# Swapping side chains on a nanobody against a bacterial HNH nuclease domain protein

The target is a bacterial HNH nuclease domain-containing protein, possibly just one domain of it: MSASKRRRVLDIIATDNTFERTDFRGREVWLGKCLHCNAHLMVDLNGDPISRATIEHIIPRTHGGTDALENLGLACARCNQGKGSRHDPRYNKDARAQELVARLQARRRERWRIPEAPDSED

The starting nanobody, numbered sequentially along its chain: EVQLVESGGGLVQAGGSLRLSCAASGSTIKDSIMRWYRQAPGKQRELVASIGGEGFTAYVDSVKGRFTISRDNAENTLYLQMNSLKPEDTAVYYCWDGKYLYGGPHYWGQGTQVTVSS

Structure prediction before any mutation:
Amino acid sequence: MSASKRRRVLDIIATDNTFERTDFRGREVWLGKCLHCNAHLMVDLNGDPISRATIEHIIPRTHGGTDALENLGLACARCNQGKGSRHDPRYNKDARAQELVARLQARRRERWRIPEAPDSED
Amino acid sequence: EVQLVESGGGLVQAGGSLRLSCAASGSTIKDSIMRWYRQAPGKQRELVASIGGEGFTAYVDSVKGRFTISRDNAENTLYLQMNSLKPEDTAVYYCWDGKYLYGGPHYWGQGTQVTVSS
Repeated sequence: MSASKRRRVLDIIATDNTFERTDFRGREVWLGKCLHCNAHLMVDLNGDPISRATIEHIIPRTHGGTDALENLGLACARCNQGKGSRHDPRYNKDARAQELVARLQARRRERWRIPEAPDSED
Repeated sequence: EVQLVESGGGLVQAGGSLRLSCAASGSTIKDSIMRWYRQAPGKQRELVASIGGEGFTAYVDSVKGRFTISRDNAENTLYLQMNSLKPEDTAVYYCWDGKYLYGGPHYWGQGTQVTVSS
């Protein structure tokens, strides 16, 4: 994973209150929840996923979604495999698709947190 | 060149209100995370409030319910409405602009003084 993607993952974690530092098999990791299904996700302290987690745009870029952190979350591999249909232009008009976006937006808002301090880059 | 210019500071009595502004130039704040920090004499600079590019806000506990961070992307300006001011709110207030929390670039304003008298 590129350095910029790792930083983006860490920014998402910093603003998601389901992610906590915890010990897993002798190493400290970020343990939190998939935005879609609440399955546990593990990410190392450098921002590399230990479980197969990916960055999720709540509103896809192809439908006008931004790169703002409010529009981003982490998703597990299972939920990511359904992601392709979200880029279909007809998907945007489906009432079910609109309900999914609204639910993810509400969940991202509920999980939103202020980082305790700006992270040191030392 | 990106510049952040704070204004609206001053002297106010306890219980009073002030509205701080931070005018950005040289780049849009549209998708940036924007923050207000403050630094009292002899203390470390501390985060006060944060607002995301799409308007999600967060506050430190000491200002919740009293301070409101907001943004106007059309005016390229960040605001802090400060109500029910207390002497312990006395500080230099700084505007901060970041596209990301990690990595850069990050920009700081030069600060505006807020003084709350009892």

All structures and binding outcomes here are computed predictions, and none has been measured in an experiment.

## Trial 1: G55S

Gly55, in the binder's CDR2, hydrogen-bonds through its backbone to target Glu70. With G55S, the complex is predicted to be much looser than with the incumbent, which for now is the starting design. No reliable pose emerges. The loop may need a backbone conformation here that only glycine adopts easily.

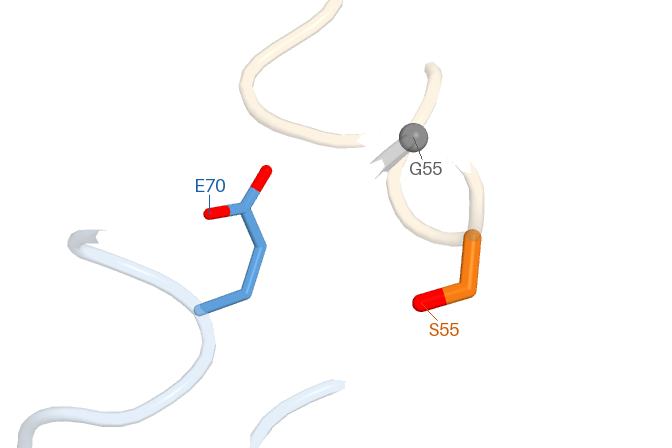
G55S beside target Glu70, with the old side chain gray, the new one orange and target residues blue. Dashes in these pictures mark polar contacts in a single prediction; the text follows the consensus of the predictions, so the two can differ.

## Trial 2: Y102E

Tyr102, in CDR3, rests against target Arg7, Leu10 and Asp11, and makes a backbone hydrogen bond to Asp11. Y102E is predicted to be strongly unfavorable, and the model cannot place the binder with confidence. Glutamate might pair with Arg7, but it gives up the ring and brings a negative charge near Asp11, which probably costs more.

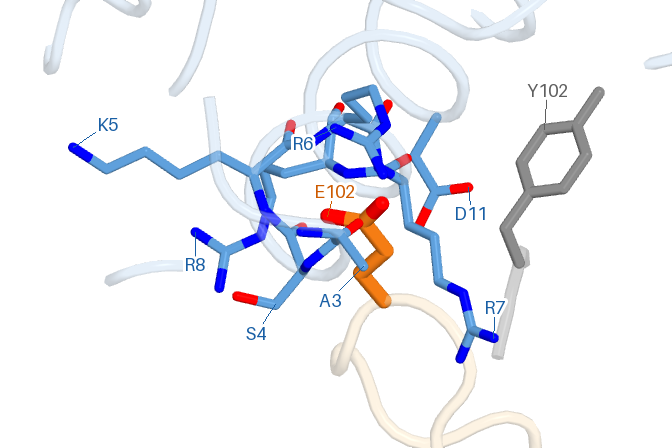
Y102E laid onto the earlier design's pose, near target Arg7, Arg8 and Asp11.

## Trial 3: E54T

In CDR2, Glu54 hydrogen-bonds to target Thr66, touches Ala68 and Glu70, and bonds to Glu70 through its backbone. Predicted binding after E54T is about unchanged, and the incumbent stays.

Threonine keeps the backbone bond and adds another hydrogen bond to Glu70, but no longer reaches Thr66 or Ala68. Elsewhere, binder Trp96 meets target Pro118, while binder Leu101 loses hold of Asp11. The gains and losses appear to cancel.

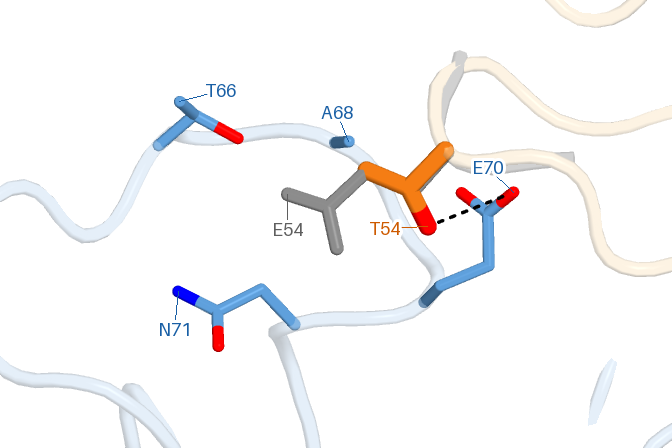
E54T with target Thr66, Ala68, Glu70 and Asn71.

## Trial 4: F56N+A58F

Both swaps fall in CDR2. Phe56 lies against target Glu70, Arg108, Arg109 and Trp112, with a backbone bond to Glu70, and Ala58 touches target Ile114. The modelled complex bearing F56N+A58F is far looser than the incumbent's and has no dependable pose. Asparagine may be too small and polar to replace the ring, or phenylalanine may crowd Ile114. The pair cannot tell us which.

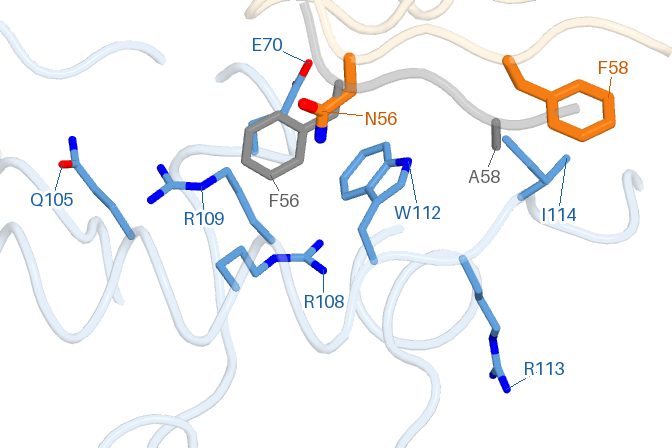
F56N+A58F among target Glu70, Arg108, Arg109, Trp112 and Ile114.

## Trial 5: I33P

Ile33, in CDR1, makes a hydrophobic contact with target Leu69. I33P is computed to be unfavorable, and the binder's placement becomes uncertain. Proline has less reach and no amide hydrogen, so it could both weaken that contact and disturb the local backbone.

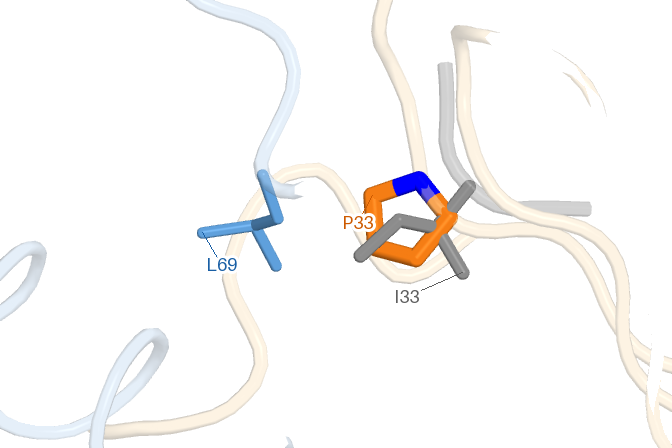
I33P next to target Leu69.

## Trial 6: G52F+G103N

Gly52 in CDR2 only grazes target Glu70, and Gly103 in CDR3 just brushes target Arg7. Binding after G52F+G103N is expected to be reduced, and no convincing pose is found. A glycine with little contact may still be needed for a turn or for clearance, though either swap could be responsible.

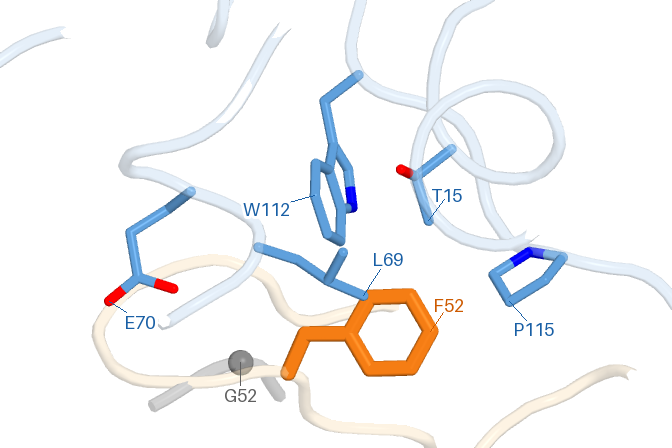
G52F with target Leu69, Glu70, Trp112 and Pro115.

## Trial 7: G52S+L101F

Gly52, at the fringe of target Glu70, now changes together with Leu101 of CDR3, which sits against target Asp11 and Pro115 and bonds to Asp11 through its backbone. The predicted complex with G52S+L101F is much looser than the incumbent's, and its geometry is unresolved. Position 52 may have no room even for serine, or the ring may fit poorly at 101.

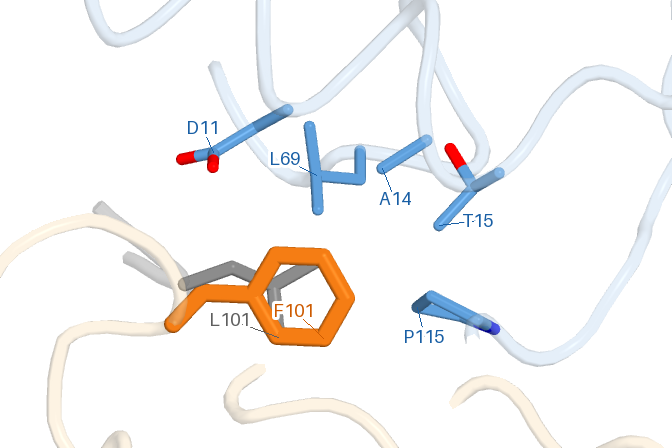
L101F near target Asp11, Ala14, Thr15 and Pro115.

## Trial 8: G53P

Gly53 is another CDR2 residue whose backbone hydrogen-bonds to target Glu70. The prediction for G53P is strongly unfavorable, with no trustworthy pose. A carboxylate is well served by a row of backbone NH groups. Proline has no NH to offer and also restricts the loop, which plausibly explains the loss.

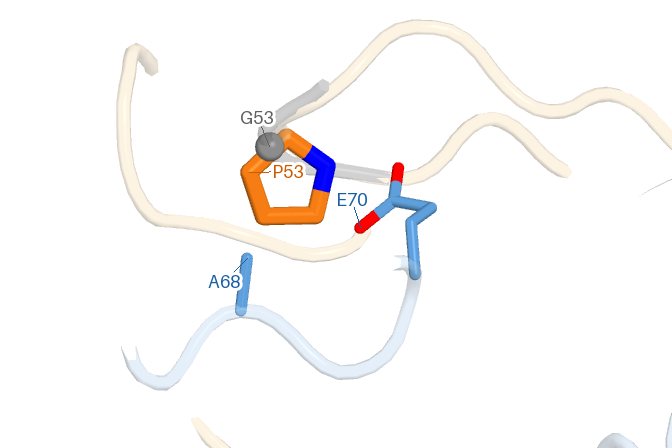
G53P beside target Ala68 and Glu70.

## Trial 9: S50R

Ser50, at the base of CDR2, has no consistent contact with the target. Computed binding after S50R is greatly reduced, and the binder finds no settled position. The nearby target surface includes Ile114 and Pro115, and a long, charged side chain is probably hard to bury against it.

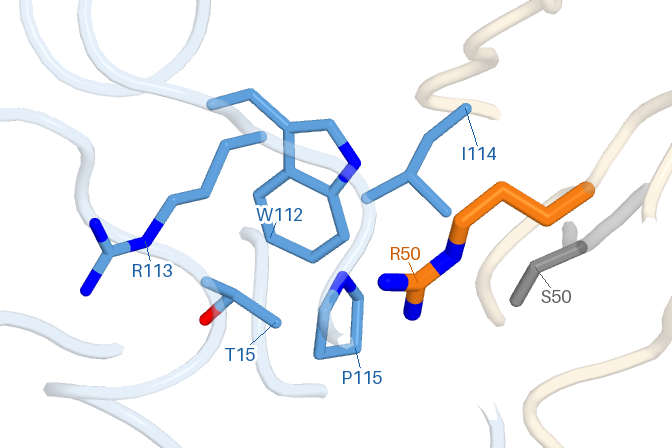
S50R near target Trp112, Arg113, Ile114 and Pro115.

## Trial 10: G104I

Gly104, in CDR3, makes only glancing contact with target Arg7. With G104I, the complex is predicted to be looser than the incumbent's, and the pose is doubtful. The contacts do not explain this, although a β-branched residue could reshape the loop.

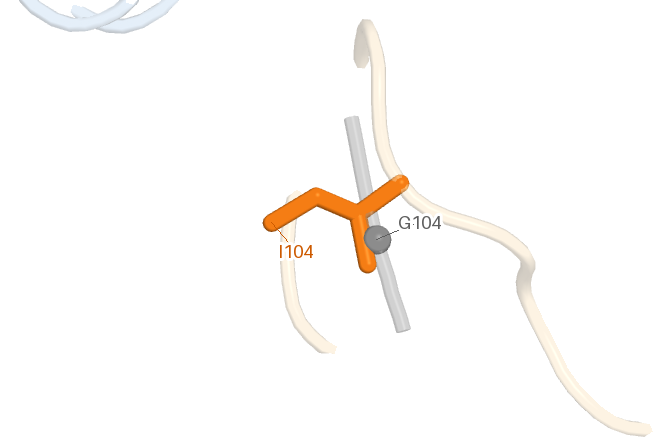
G104I, with no target residue close enough to be drawn.

## Trial 11: F56W

The ring of binder Phe56 meets target Glu70, Arg108, Arg109 and Trp112, while its backbone bonds to Glu70. F56W is predicted to be favorable, and this design becomes the incumbent.

Tryptophan keeps all the same partners. Its broader ring probably covers them better, and indole is well suited to lying against arginine. In CDR3, Tyr100 gains contact with target Arg7, while Tyr102 stops packing against Asp11.

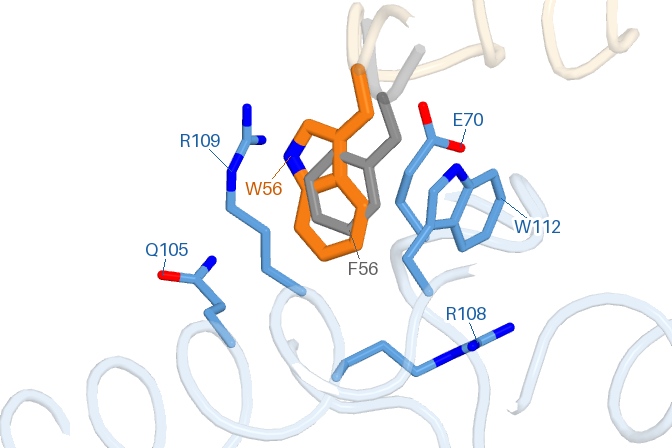
F56W among target Glu70, Arg108, Arg109 and Trp112.

## Trial 12: L101D+Y102W

In the incumbent, binder Leu101 touches target Asp11 and Pro115, and Tyr102 touches Leu10. Both make backbone bonds to Asp11. Predicted binding after L101D+Y102W falls sharply, and no reliable pose remains. An aspartate beside Asp11 is an obvious suspect for charge repulsion, but the bulkier ring at 102 could also contribute.

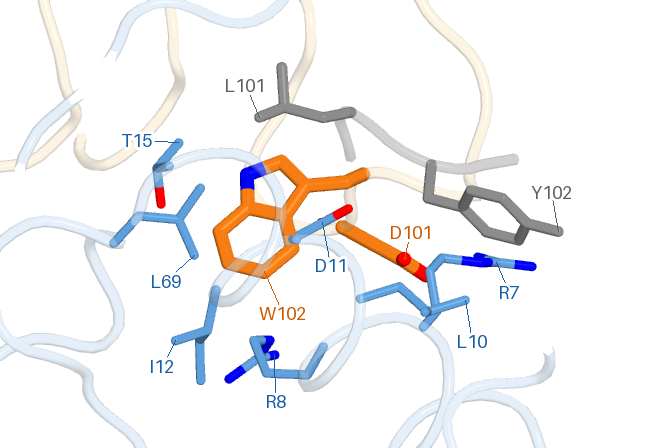
L101D+Y102W laid onto the earlier design's pose, near target Arg7, Leu10, Asp11 and Thr15.

## Trial 13: G55F

Binder Gly55 still makes its backbone bond to target Glu70. The modelled complex with G55F is far looser than the incumbent's and cannot be posed confidently. With both serine and phenylalanine faring badly, the likelier problem is having any side chain at this point in the loop.

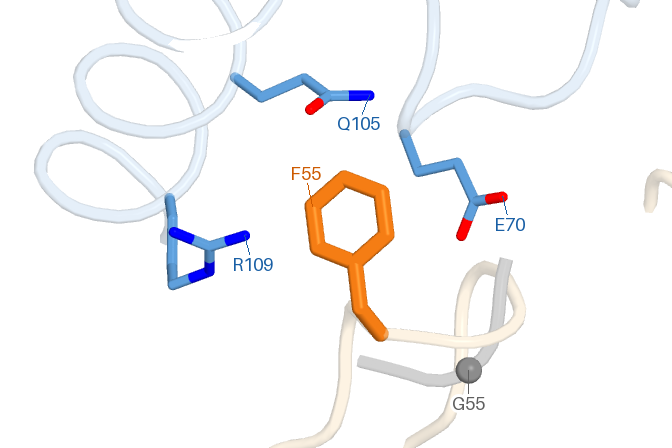
G55F with target Glu70, Gln105 and Arg109.

## Trial 14: I33L

In the incumbent, binder Ile33 touches both Leu69 and Trp112 of the target. I33L is computed to be unfavorable and is not kept.

Leucine contacts target Pro115 in place of those two, and binder Asp31 loses its contact with target Ala68. In these surroundings, moving the branch point seems to steer the side chain away from its former partners.

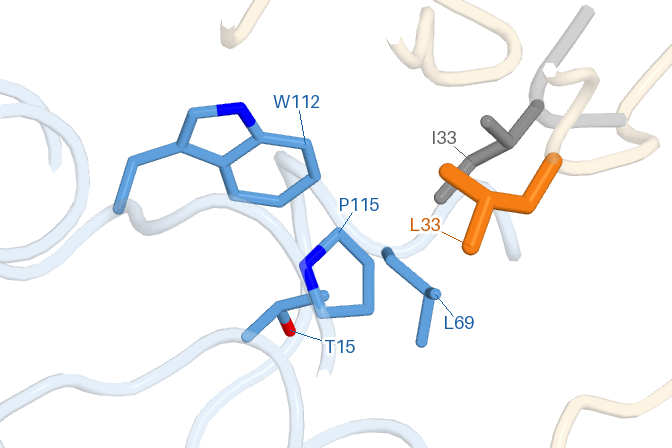
I33L among target Thr15, Leu69, Trp112 and Pro115.

## Trial 15: S50V

Binder Ser50 remains without a steady partner on the target. Binding after S50V is predicted to improve, and the swap joins F56W in the incumbent.

Valine nestles against target Ile114 and Pro115. Around it, framework Leu47 reaches Pro115, binder Ala58 reaches Arg113, and binder Thr57 forms a backbone bond to Trp112. Binder Asp31 and Glu54 stop packing against Ala68 and Thr66, respectively. A compact, nonpolar side chain apparently fills a space that serine leaves open and arginine would overfill.

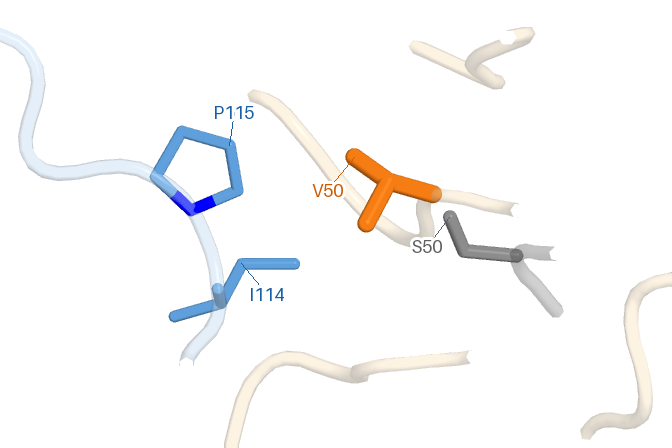
S50V against target Ile114 and Pro115.

## Trial 16: I33L+L101I

Binder Ile33 now touches only target Leu69, while Leu101 contacts Asp11 and Pro115 and keeps its backbone bond to Asp11. The complex with I33L+L101I is predicted to be tighter than the incumbent's, and both swaps are carried forward.

Leu33 spans target Leu69 and Trp112, and Ile101 preserves the contacts leucine made there. I33L alone was a predicted loss in trial 14, but it now has Val50 and Ile101 for company. Either might change how it fits, or L101I might supply the gain itself, so neither swap can take the credit alone.

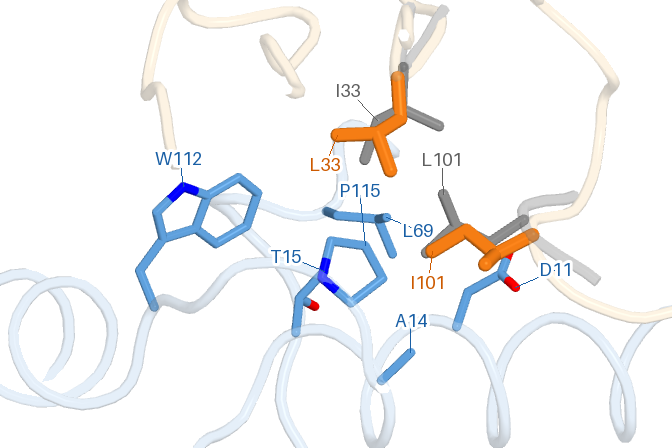
I33L+L101I with target Asp11, Leu69, Trp112 and Pro115.

## Trial 17: L33R

Binder Leu33 lies against target Leu69 and Trp112. L33R is predicted to be strongly unfavorable, leaving no credible pose. Arginine can stack on tryptophan, but here its length and charge are probably a poor match for a snug, nonpolar site.

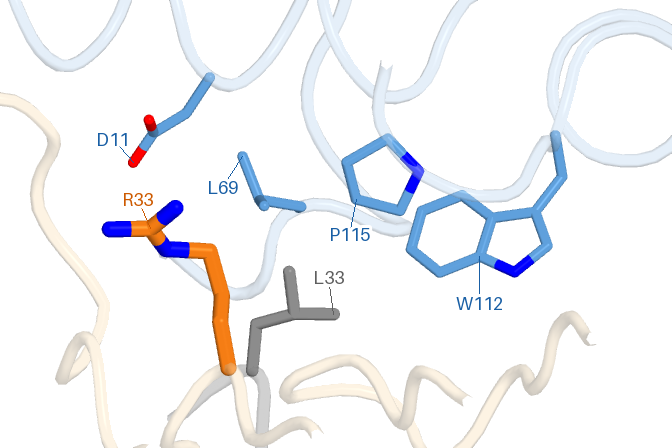
L33R laid onto the earlier design's pose, near target Asp11, Leu69, Trp112 and Pro115.

## Trial 18: G53S

Binder Gly53 contributes a backbone bond to target Glu70. Computed binding after G53S is essentially unchanged, so the incumbent keeps glycine.

Serine retains the bond, consistent with this position needing the NH that proline lacks. Elsewhere, binder Ile101 gains target Ala14, while Leu33 loses Leu69 and Tyr100 loses Ser4 and Asp11, with no clear net effect.

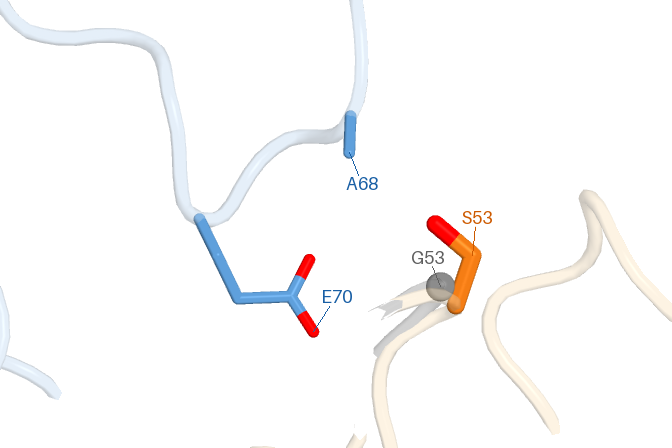
G53S beside target Ala68 and Glu70.

## Trial 19: L33A

Binder Leu33 again starts in contact with target Leu69 and Trp112. With L33A, the predicted complex is much looser than the incumbent's, and the binder's position is uncertain. A methyl group is probably too short to reach those partners, so being nonpolar is not enough here.

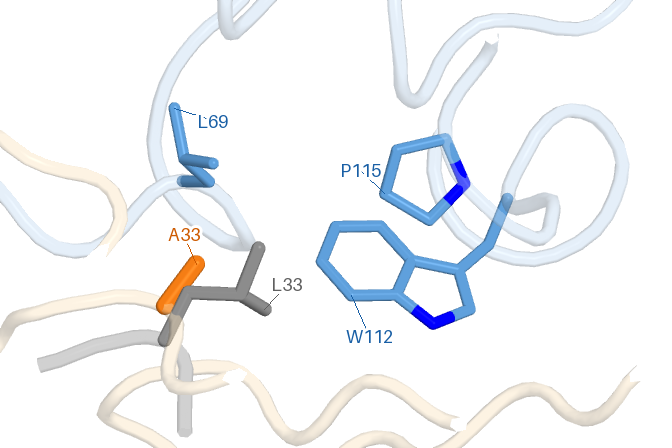
L33A with target Leu69, Trp112 and Pro115.

## What the target wants from a binder

The best design is the incumbent from trial 16, carrying I33L+S50V+F56W+L101I. It is predicted to bind far better than the starting nanobody, and its interface is modelled with confidence.

Its sequence is: EVQLVESGGGLVQAGGSLRLSCAASGSTIKDSLMRWYRQAPGKQRELVAVIGGEGWTAYVDSVKGRFTISRDNAENTLYLQMNSLKPEDTAVYYCWDGKYIYGGPHYWGQGTQVTVSS

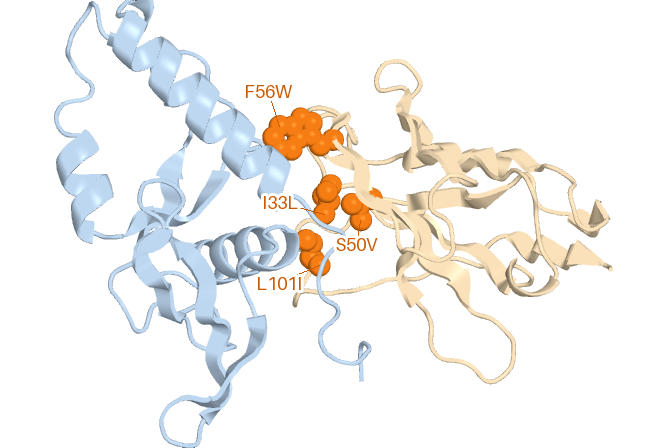
The whole final complex, with the target pale blue, the binder pale orange and the side chains that differ from the start as orange spheres.

The predictions favor a CDR2 that holds target Glu70 with backbone hydrogen bonds from residues 53 to 56. Position 55 does best as glycine, while 53 tolerates serine and 54 tolerates threonine. Position 56 favors a large aromatic, with tryptophan the best tried, against target Arg108, Arg109 and Trp112.

On the target's nonpolar surface, the predictions favor aliphatic side chains of the right size. Binder Val50 joins Leu47, Ala58 and Val60 along the loop containing Ile114 and Pro115. Position 33 needs enough bulk to reach Leu69 and Trp112, with the choice between leucine and isoleucine apparently depending on the rest of the design.

CDR3 covers the target's N-terminal helix. In the final model, Tyr100 lies against Ser4, Arg7 and Asp11, and Ile101 touches Asp11 and Pro115 while keeping its backbone bond to Asp11. Tyr102 contacts Leu10, Ala14, Glu116 and Pro118 and hydrogen-bonds to the backbone of Glu116.

The predictions argue against arginine at binder positions 33 and 50, alanine at 33, proline at 33 and 53, serine or phenylalanine at 55, glutamate at 102 and isoleucine at 104. Gly52 and Gly103 were changed only in pairs that lost ground, so the case for keeping them is less certain.